Interviewer: The target is an ASCH domain-containing protein from Nonomuraea.

Target sequence: MWGRIDGLRVLELGMPGEQRIWLTDLVLSGAKTATAGLLELDYVAEGEPLEHVGERLVLVNDGGSRAALVEVVGVEQVPFGAVSWEFAQAEGEGFRSVGHWREVHGRYWAGLGHEVTDSSTVVCLTFRLVTPG

Starting binder: QLKELSDDGPYLFLALTKEGDNVRWSANFWDKDYNSLQKRGVVPVSEVDKLIEELKELAKKELGGEPEEVEVVPKSPNELTKVFEVKQ

Folding the sequences together gives this model.
């Protein structure tokens, strides 16, 4: 079950530590406007529904404190084998191709104990930073 | 937006965002096997050229070749992306 801050679901990026710090900084800088989850791992296993357009999430630092609010602007269930170049680019990590994105994400999820196939369902989440005020 | 590249060689991806008199930067050094070394920081605007040269030297050391800049269309005036393909 995901964390909540002020009634809003928490967004945690990557592995705790240096990766989370780096990915969170990418969002804060505006370079990262998208993230991918696995339906089975991140939603079904956690008992969490998909996000919805207009939902606000609390992006957290590596320590759980609030870094920013983001607002969901897109949610799409996509087969792992069909994730688009446009989405891969929006992740802001410098992927040079869809193949690059697939290799990195496949390794990431395998390292968490989850073997993905081309038919595995990826939740492609797109979002924007919410400006204060 | 970046054009999808067909070459899987090593490269340095550098994102730069101007924040007043400073530049926030994030770098990802991707090797040929898609392993990455990630660096980040903040430098004064006056030090950006020096930073870029330091990151290119690190790319030589970590990725084993000469960084060559690839043209990238800017995202906005305050947000730049620089890509350096590392060639042997």
């Amino acid at each position: 079950m995901w964390g909540r801050i002020d009634g809003l679901r928490v967004l945690e990026l990557g592995m705790p530590g240096e990766q989370r710090i780096w990915l969170t900084d990418l969002v804060l800088s505006g370079a990262k406007t998208a993230t991918a989850g696995l339906l089975e791992l991140d939603y079904v296993a956690e008992g969490e529904p998909l996000e919805h357009v207009g939902e606000r999430l609390v992006l957290v630092n590596d320590g759980g404190s609030r870094a920013a609010l983001v607002e969901v602007v897109g949610v799409e269930q996509v087969p792992f084998g069909a994730v688009s170049w446009e989405f891969a680019q929006a992740e802001g990590e410098g992927f040079r191709s869809v193949g690059h994105w697939r290799e990195v994400h496949g390794r990431y999820w395998a390292g968490l104990g989850h073997e993905v196939t081309d038919s595995s369902t990826v939740v492609c989440l797109t979002f924007r930073l919410v400006t204060p005020g | 937006q970046l054009k999808e590249l067909s070459d899987d060689g090593p490269y340095l991806f550098l994102a730069l965002t101007k924040e007043g008199d400073n530049v926030r930067w994030s770098a990802n050094f991707w090797d040929k096997d898609y392993n990455s070394l990630q660096k980040r920081g903040v430098v004064p605007v006056s030090e950006v050229d020096k930073l870029i040269e330091e990151l290119k030297e690190l790319a030589k050391k970590e990725l084993g070749g000469e960084p060559e800049e690839v043209e990238v269309v800017p995202k906005s005036p305050n947000e730049l992306t620089k890509v350096f393909e590392v060639k042997q």

All structures and effects on binding here are computed, not measured.

What does G to S at position 9, in a binder loop, do?

Designer: It is predicted to boost binding, so S9 is carried forward. Both residues hydrogen-bond to target R96 through their backbone, leaving the gain without a clear explanation.

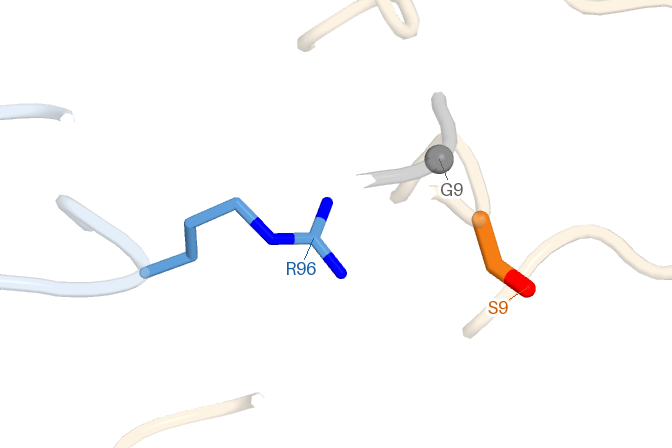
G to S at position 9 beside target R96, with the old side chain gray, the new one orange and target residues blue. Throughout, dashed lines are the polar contacts of just the one model drawn; the text follows the consensus of the predictions, so the two can differ.

Interviewer: What about L to M at position 2, R to L at 24 and A to L at 27?

Designer: Predicted affinity decreases sharply, and the swaps are dropped. Binder M2 adds contact with target W85, but on strand 2, L24 loses the salt bridge to target D25 and L27 loses a backbone hydrogen bond to target W22. Those losses may matter, though no swap is isolated.

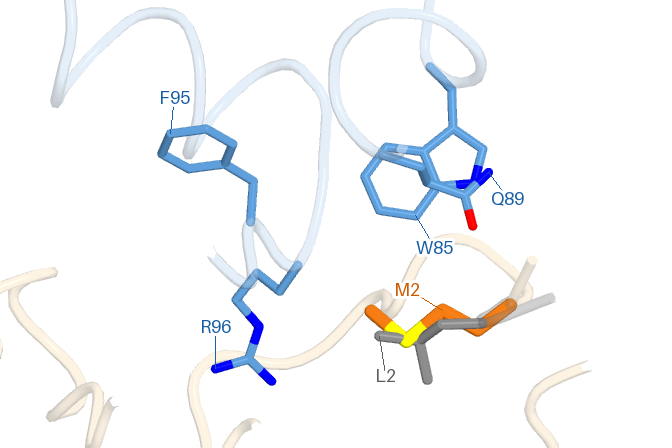
L to M at position 2, with target W85, Q89, F95 and R96.

Interviewer: And Q to L at position 38, on binder strand 3?

Designer: That is predicted to diminish binding, so Q38 stays. Leucine still rests on target W22 and reaches E18, but binder Y11 and T17 each lose a hydrogen bond to the target backbone, which may be the cost.

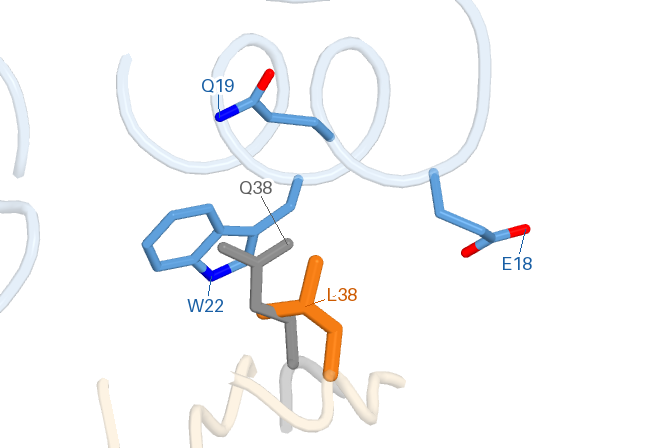
Q to L at position 38, with target E18, Q19 and W22.

Interviewer: On the same strand, Y to L at position 34?

Designer: Predicted affinity is about unchanged, and Y34 stays. Leucine gives up target R96 but still lies against H100 and E103, suggesting that this helix face does not require an aromatic ring here.

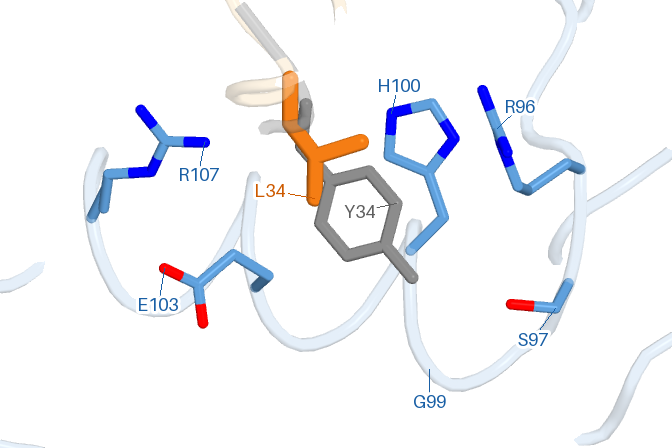
Y to L at position 34, with target R96, H100, E103 and R107.

Interviewer: How does Q to Y at position 38 fare?

Designer: It is predicted to diminish binding greatly and is discarded. Tyrosine keeps target W22 and adds hydrogen bonds to the E18 and Q19 backbone. However, binder N28 and W30 lose bonds to target E93 and G94, respectively, so the local gain may disturb a more valuable grip.

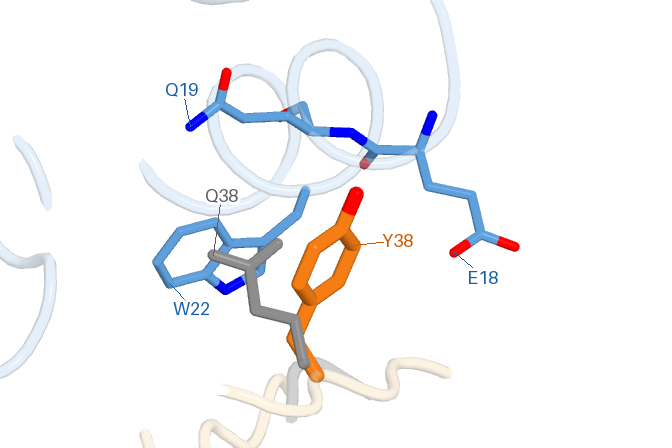
Q to Y at position 38, with target E18, Q19 and W22.

Interviewer: And S to H at position 26, on binder strand 2?

Designer: Predicted affinity increases greatly, and H26 joins S9 in the best design so far. Serine already touches target W22 and L26. Histidine keeps both and hydrogen-bonds to target D25 and the L26 backbone. Its ring probably suits this helix by covering nonpolar surface while reaching polar partners too distant for serine.

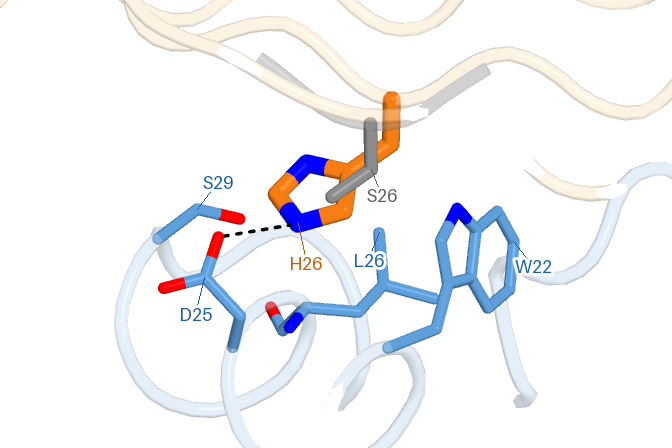
S to H at position 26, with target W22, D25, L26 and S29.

Interviewer: What comes of Q to P at position 38?

Designer: Predicted affinity decreases, so glutamine remains. Both touch target W22, but binder F13 loses contact with target G92. Proline restricts the backbone and lacks an amide hydrogen, so it may strain the strand.

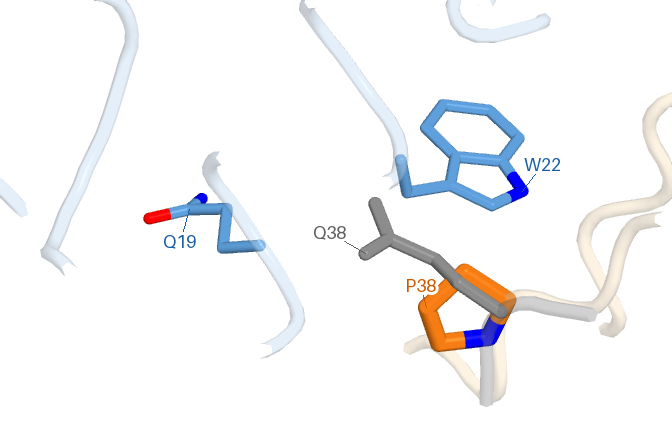
Q to P at position 38, with target Q19 and W22.

Interviewer: Suppose a design combines E to S at position 4, A to N at 15 and T to V at 81?

Designer: The combination is predicted to boost binding, and all three are kept. Binder S4 gives up glutamate's contacts with target W85, S97 and V98, N15 only grazes the target, and V81 makes no lasting contact. Meanwhile, binder Q1 settles on target S97, and binder L2 meets target W85 and bonds backbone to backbone with R96. This rearranged tail may help, but no single swap can be credited.

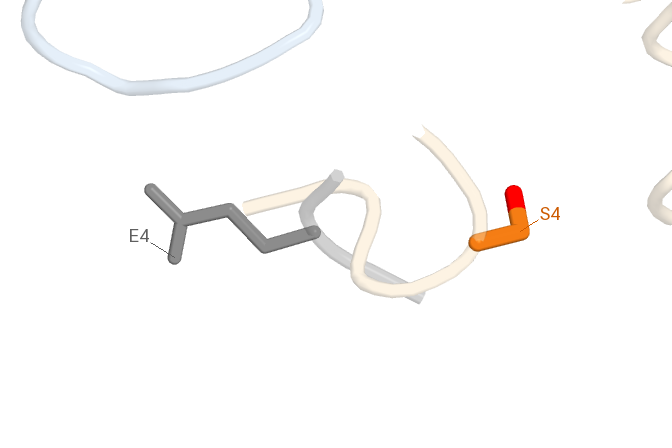
E to S at position 4, with the old binder laid onto the new pose.

Interviewer: What does Y to L at position 34 do in this design?

Designer: Again, predicted affinity holds about level, and tyrosine is retained. Leucine loses target R96 while keeping H100 and E103.

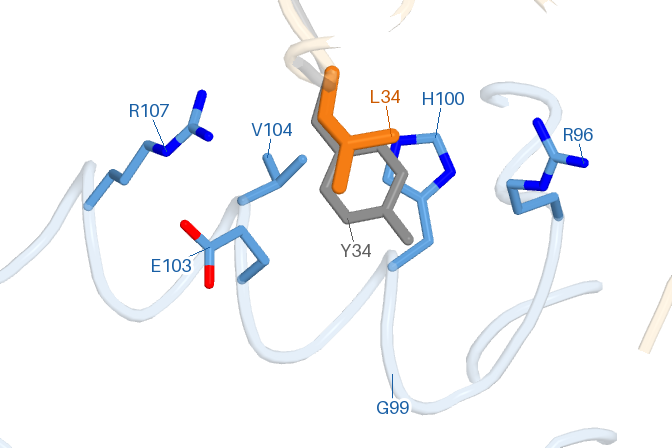
Y to L at position 34, with target R96, H100, E103 and V104.

Interviewer: At the binder's tip, Q to F at position 1?

Designer: The swap is predicted to diminish binding and is left out. Phenylalanine lies on target Q89 instead of S97, and binder L2 loses its packing on target W85 and its backbone bond to R96. The ring seems to pull the tail out of place.

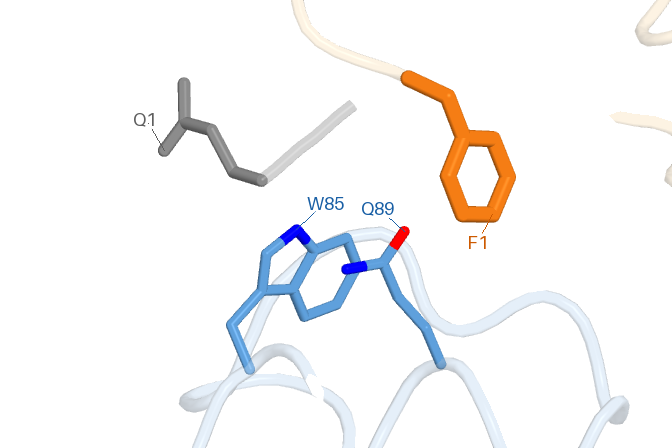
Q to F at position 1 near target W85 and Q89, with the old binder laid onto the new pose.

Interviewer: How about N to M at position 15, R to H at 24 and K to N at 39?

Designer: Predicted affinity decreases, and none is kept. Binder M15 sits more firmly on target A31, and N39 preserves the backbone bond to target W22. Binder H24, shorter than arginine and mostly neutral, loses the salt bridge to target D25, a plausible but unisolated cause.

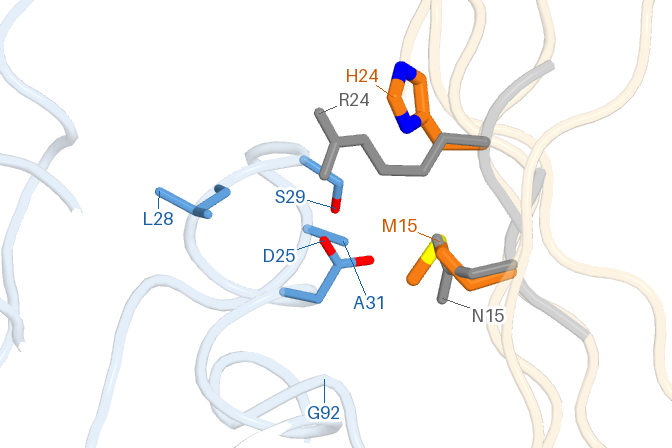
R to H at position 24 and N to M at 15, with target D25, S29, A31 and G92.

Interviewer: And L to D at position 5, Y to S at 11 and Q to I at 38?

Designer: Together they are predicted to diminish binding severely, so they are dropped. Binder D5 lets go of target R96, and binder S11 loses tyrosine's hydrogen bonds to target G94, R96 and H100. Binder I38 still touches target W22, but the whole binder shifts. Removing two bulky neighbours of target R96 may unseat it.

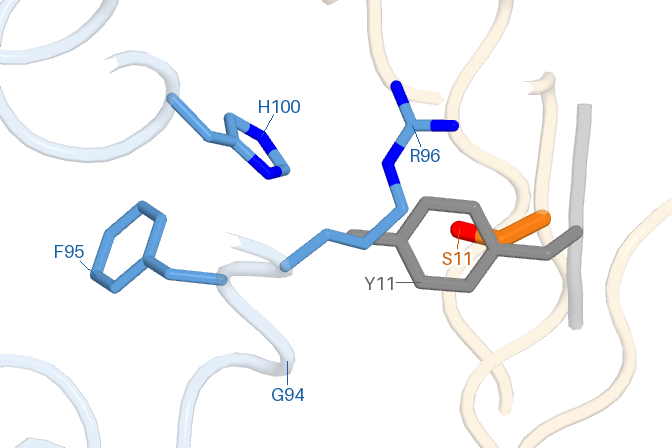
Y to S at position 11, with target G94, F95, R96 and H100.

Interviewer: What about Y to F at position 11, on binder strand 1?

Designer: Predicted affinity barely moves, and Y11 stays. The hydrogen bonds vanish with the hydroxyl, yet the ring remains against target R96 and H100. That suggests the ring's packing matters more than those bonds.

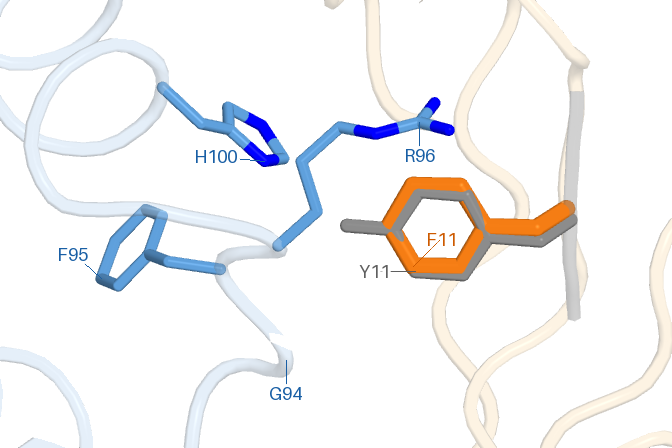
Y to F at position 11, with target G94, F95, R96 and H100.

Interviewer: Take L to F at position 5, R to L at 24 and K to H at 39. What happens?

Designer: Predicted affinity decreases, leaving the best design so far in place. Binder F5 keeps contact with target R96, and H39 keeps the backbone bond to target W22. Binder L24 touches target S29 but cannot pair with D25, again making the lost charge a suspect.

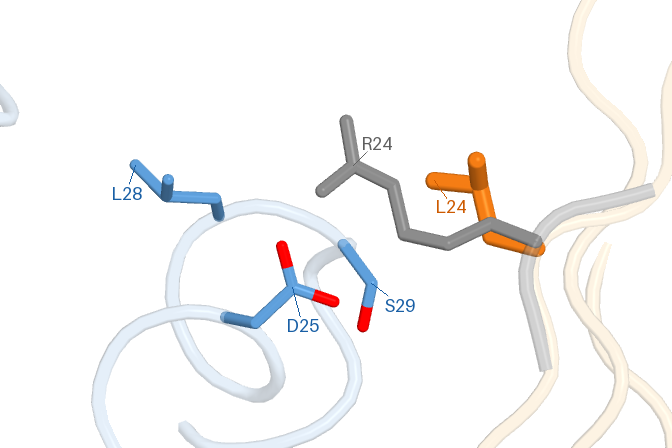
R to L at position 24, with target D25, L28 and S29.

Interviewer: And D to A at position 7, in the binder's opening loop?

Designer: No real change in binding is predicted, so D7 remains. Either residue only brushes target R96, so the acid seems to contribute little.

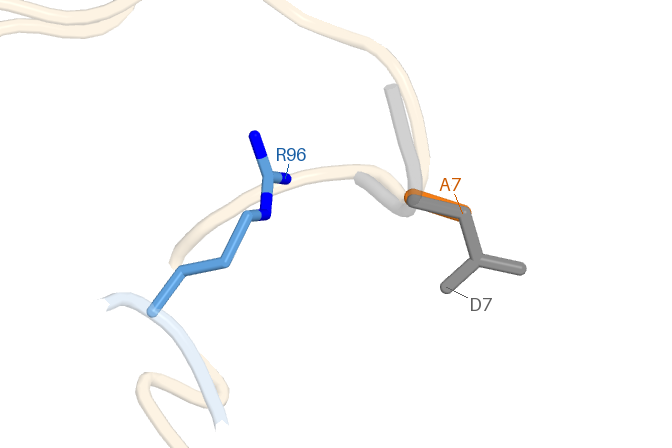
D to A at position 7, with target R96.

Interviewer: What of Q to F at position 1, A to Q at 27 and N to L at 35?

Designer: Predicted affinity decreases steeply, and the set is rejected. Binder Q27 gains a backbone bond to target W22, but binder L35 cannot make asparagine's hydrogen bond to target R107. Binder F1 again leaves target S97, and binder L2 loses its backbone bond to target R96. These losses may add up.

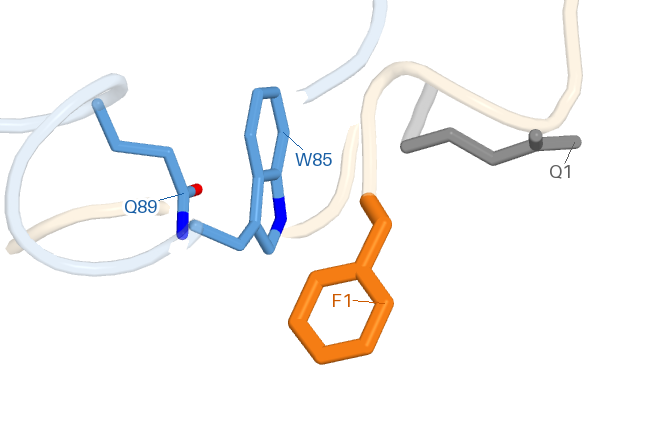
Q to F at position 1 near target W85 and Q89, with the old binder overlaid on the new pose.

Interviewer: How does Q to W at position 38 compare?

Designer: Predicted affinity stays much the same, and Q38 is retained. Tryptophan spreads from target W22 onto E18 and Q19 with no evident benefit. Its tolerance suggests that bulk alone does not explain the tyrosine result, although that swap sits in an earlier design.

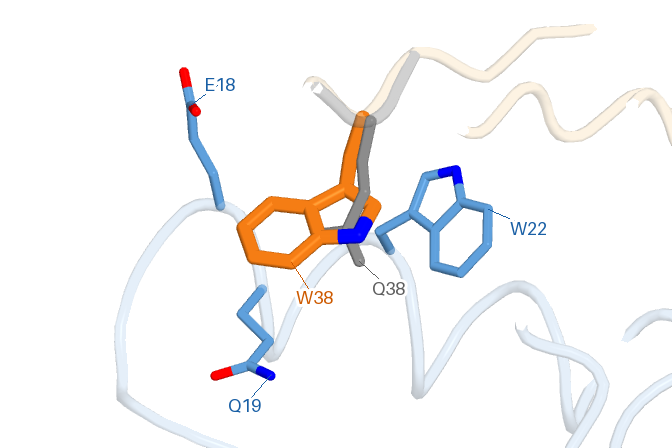
Q to W at position 38, with target E18, Q19 and W22.

Interviewer: And F to R at position 13, R to L at 24 and Y to V at 34?

Designer: This design is predicted to diminish binding drastically and is set aside. It cannot be placed reliably on the target, so its contacts are unknown. The swaps remove the ring lying on target E93 and G94, a charge paired with D25 and the ring against H100 and E103, and their effects cannot be separated.

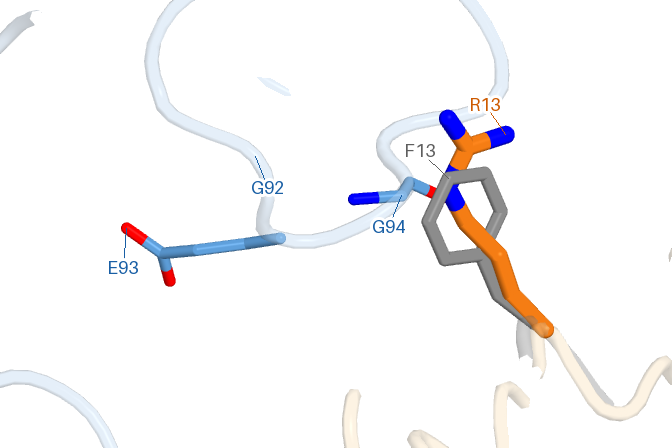
F to R at position 13 near target G92, E93 and G94, with the variant laid onto the earlier design's pose.

Interviewer: What about S to P at position 6, Q to L at 38 and P to E at 77?

Designer: Predicted affinity is essentially unchanged, and none is adopted. Binder P6 keeps the backbone bond to target R96, binder L38 touches target Q19 as well as W22, and position 77 has no stable contact either way. The contacts do not explain why L38 is tolerated here but not earlier.

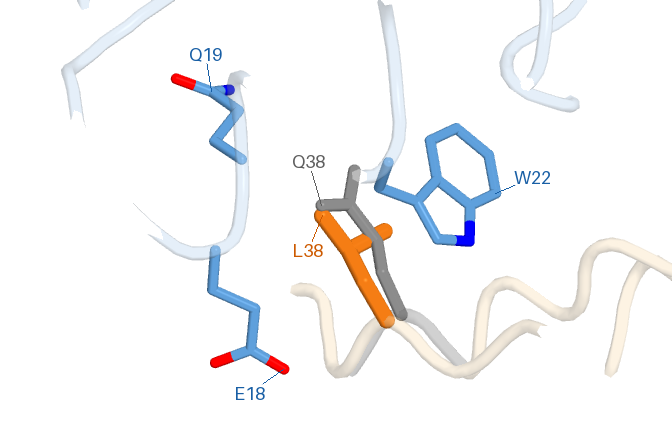
Q to L at position 38, with target E18, Q19 and W22.

Interviewer: Which design is best overall?

Designer: The one carrying S4, S9, N15, H26 and V81, which is predicted to bind far better than the start, with a confidently modelled interface.

Final binder: QLKSLSDDSPYLFLNLTKEGDNVRWHANFWDKDYNSLQKRGVVPVSEVDKLIEELKELAKKELGGEPEEVEVVPKSPNELVKVFEVKQ

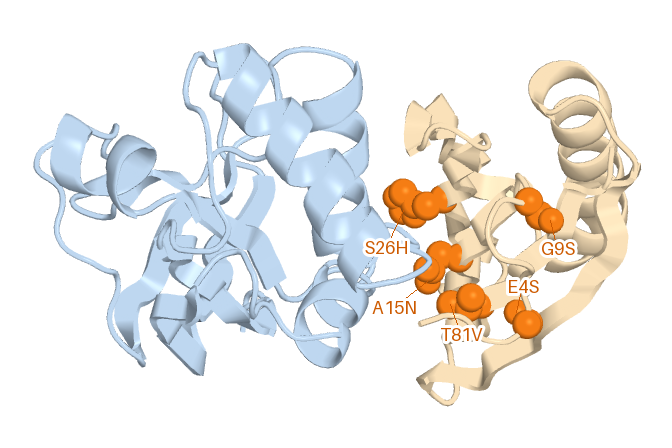
The final complex, with the target pale blue, the binder pale orange and side chains that differ from the start as orange spheres.

Interviewer: So what does this target want from a binder?

Designer: Against the target helix bearing W22, D25 and L26, the predictions favor histidine at binder position 26, the clearest single gain, with binder R24 and R40 pairing with target D25. Every design lacking R24 fares worse, though each carries other swaps too.

Around the target's E93 to R96 loop and H100, they favor an aromatic ring at binder position 11, with the hydroxyl optional. Binder F13, N28 and W30 also hold this region, and binder N35 bonds to target R107, although none is changed on its own. Position 34 accepts tyrosine or leucine, and the tail seems best placed when binder L2 can pair with the backbone of target R96.

The predictions argue against phenylalanine at position 1, proline or tyrosine at 38, and stripping the large side chains from 5 and 11 together. Nothing tried at 38 improves on glutamine, even when it touches more of the target.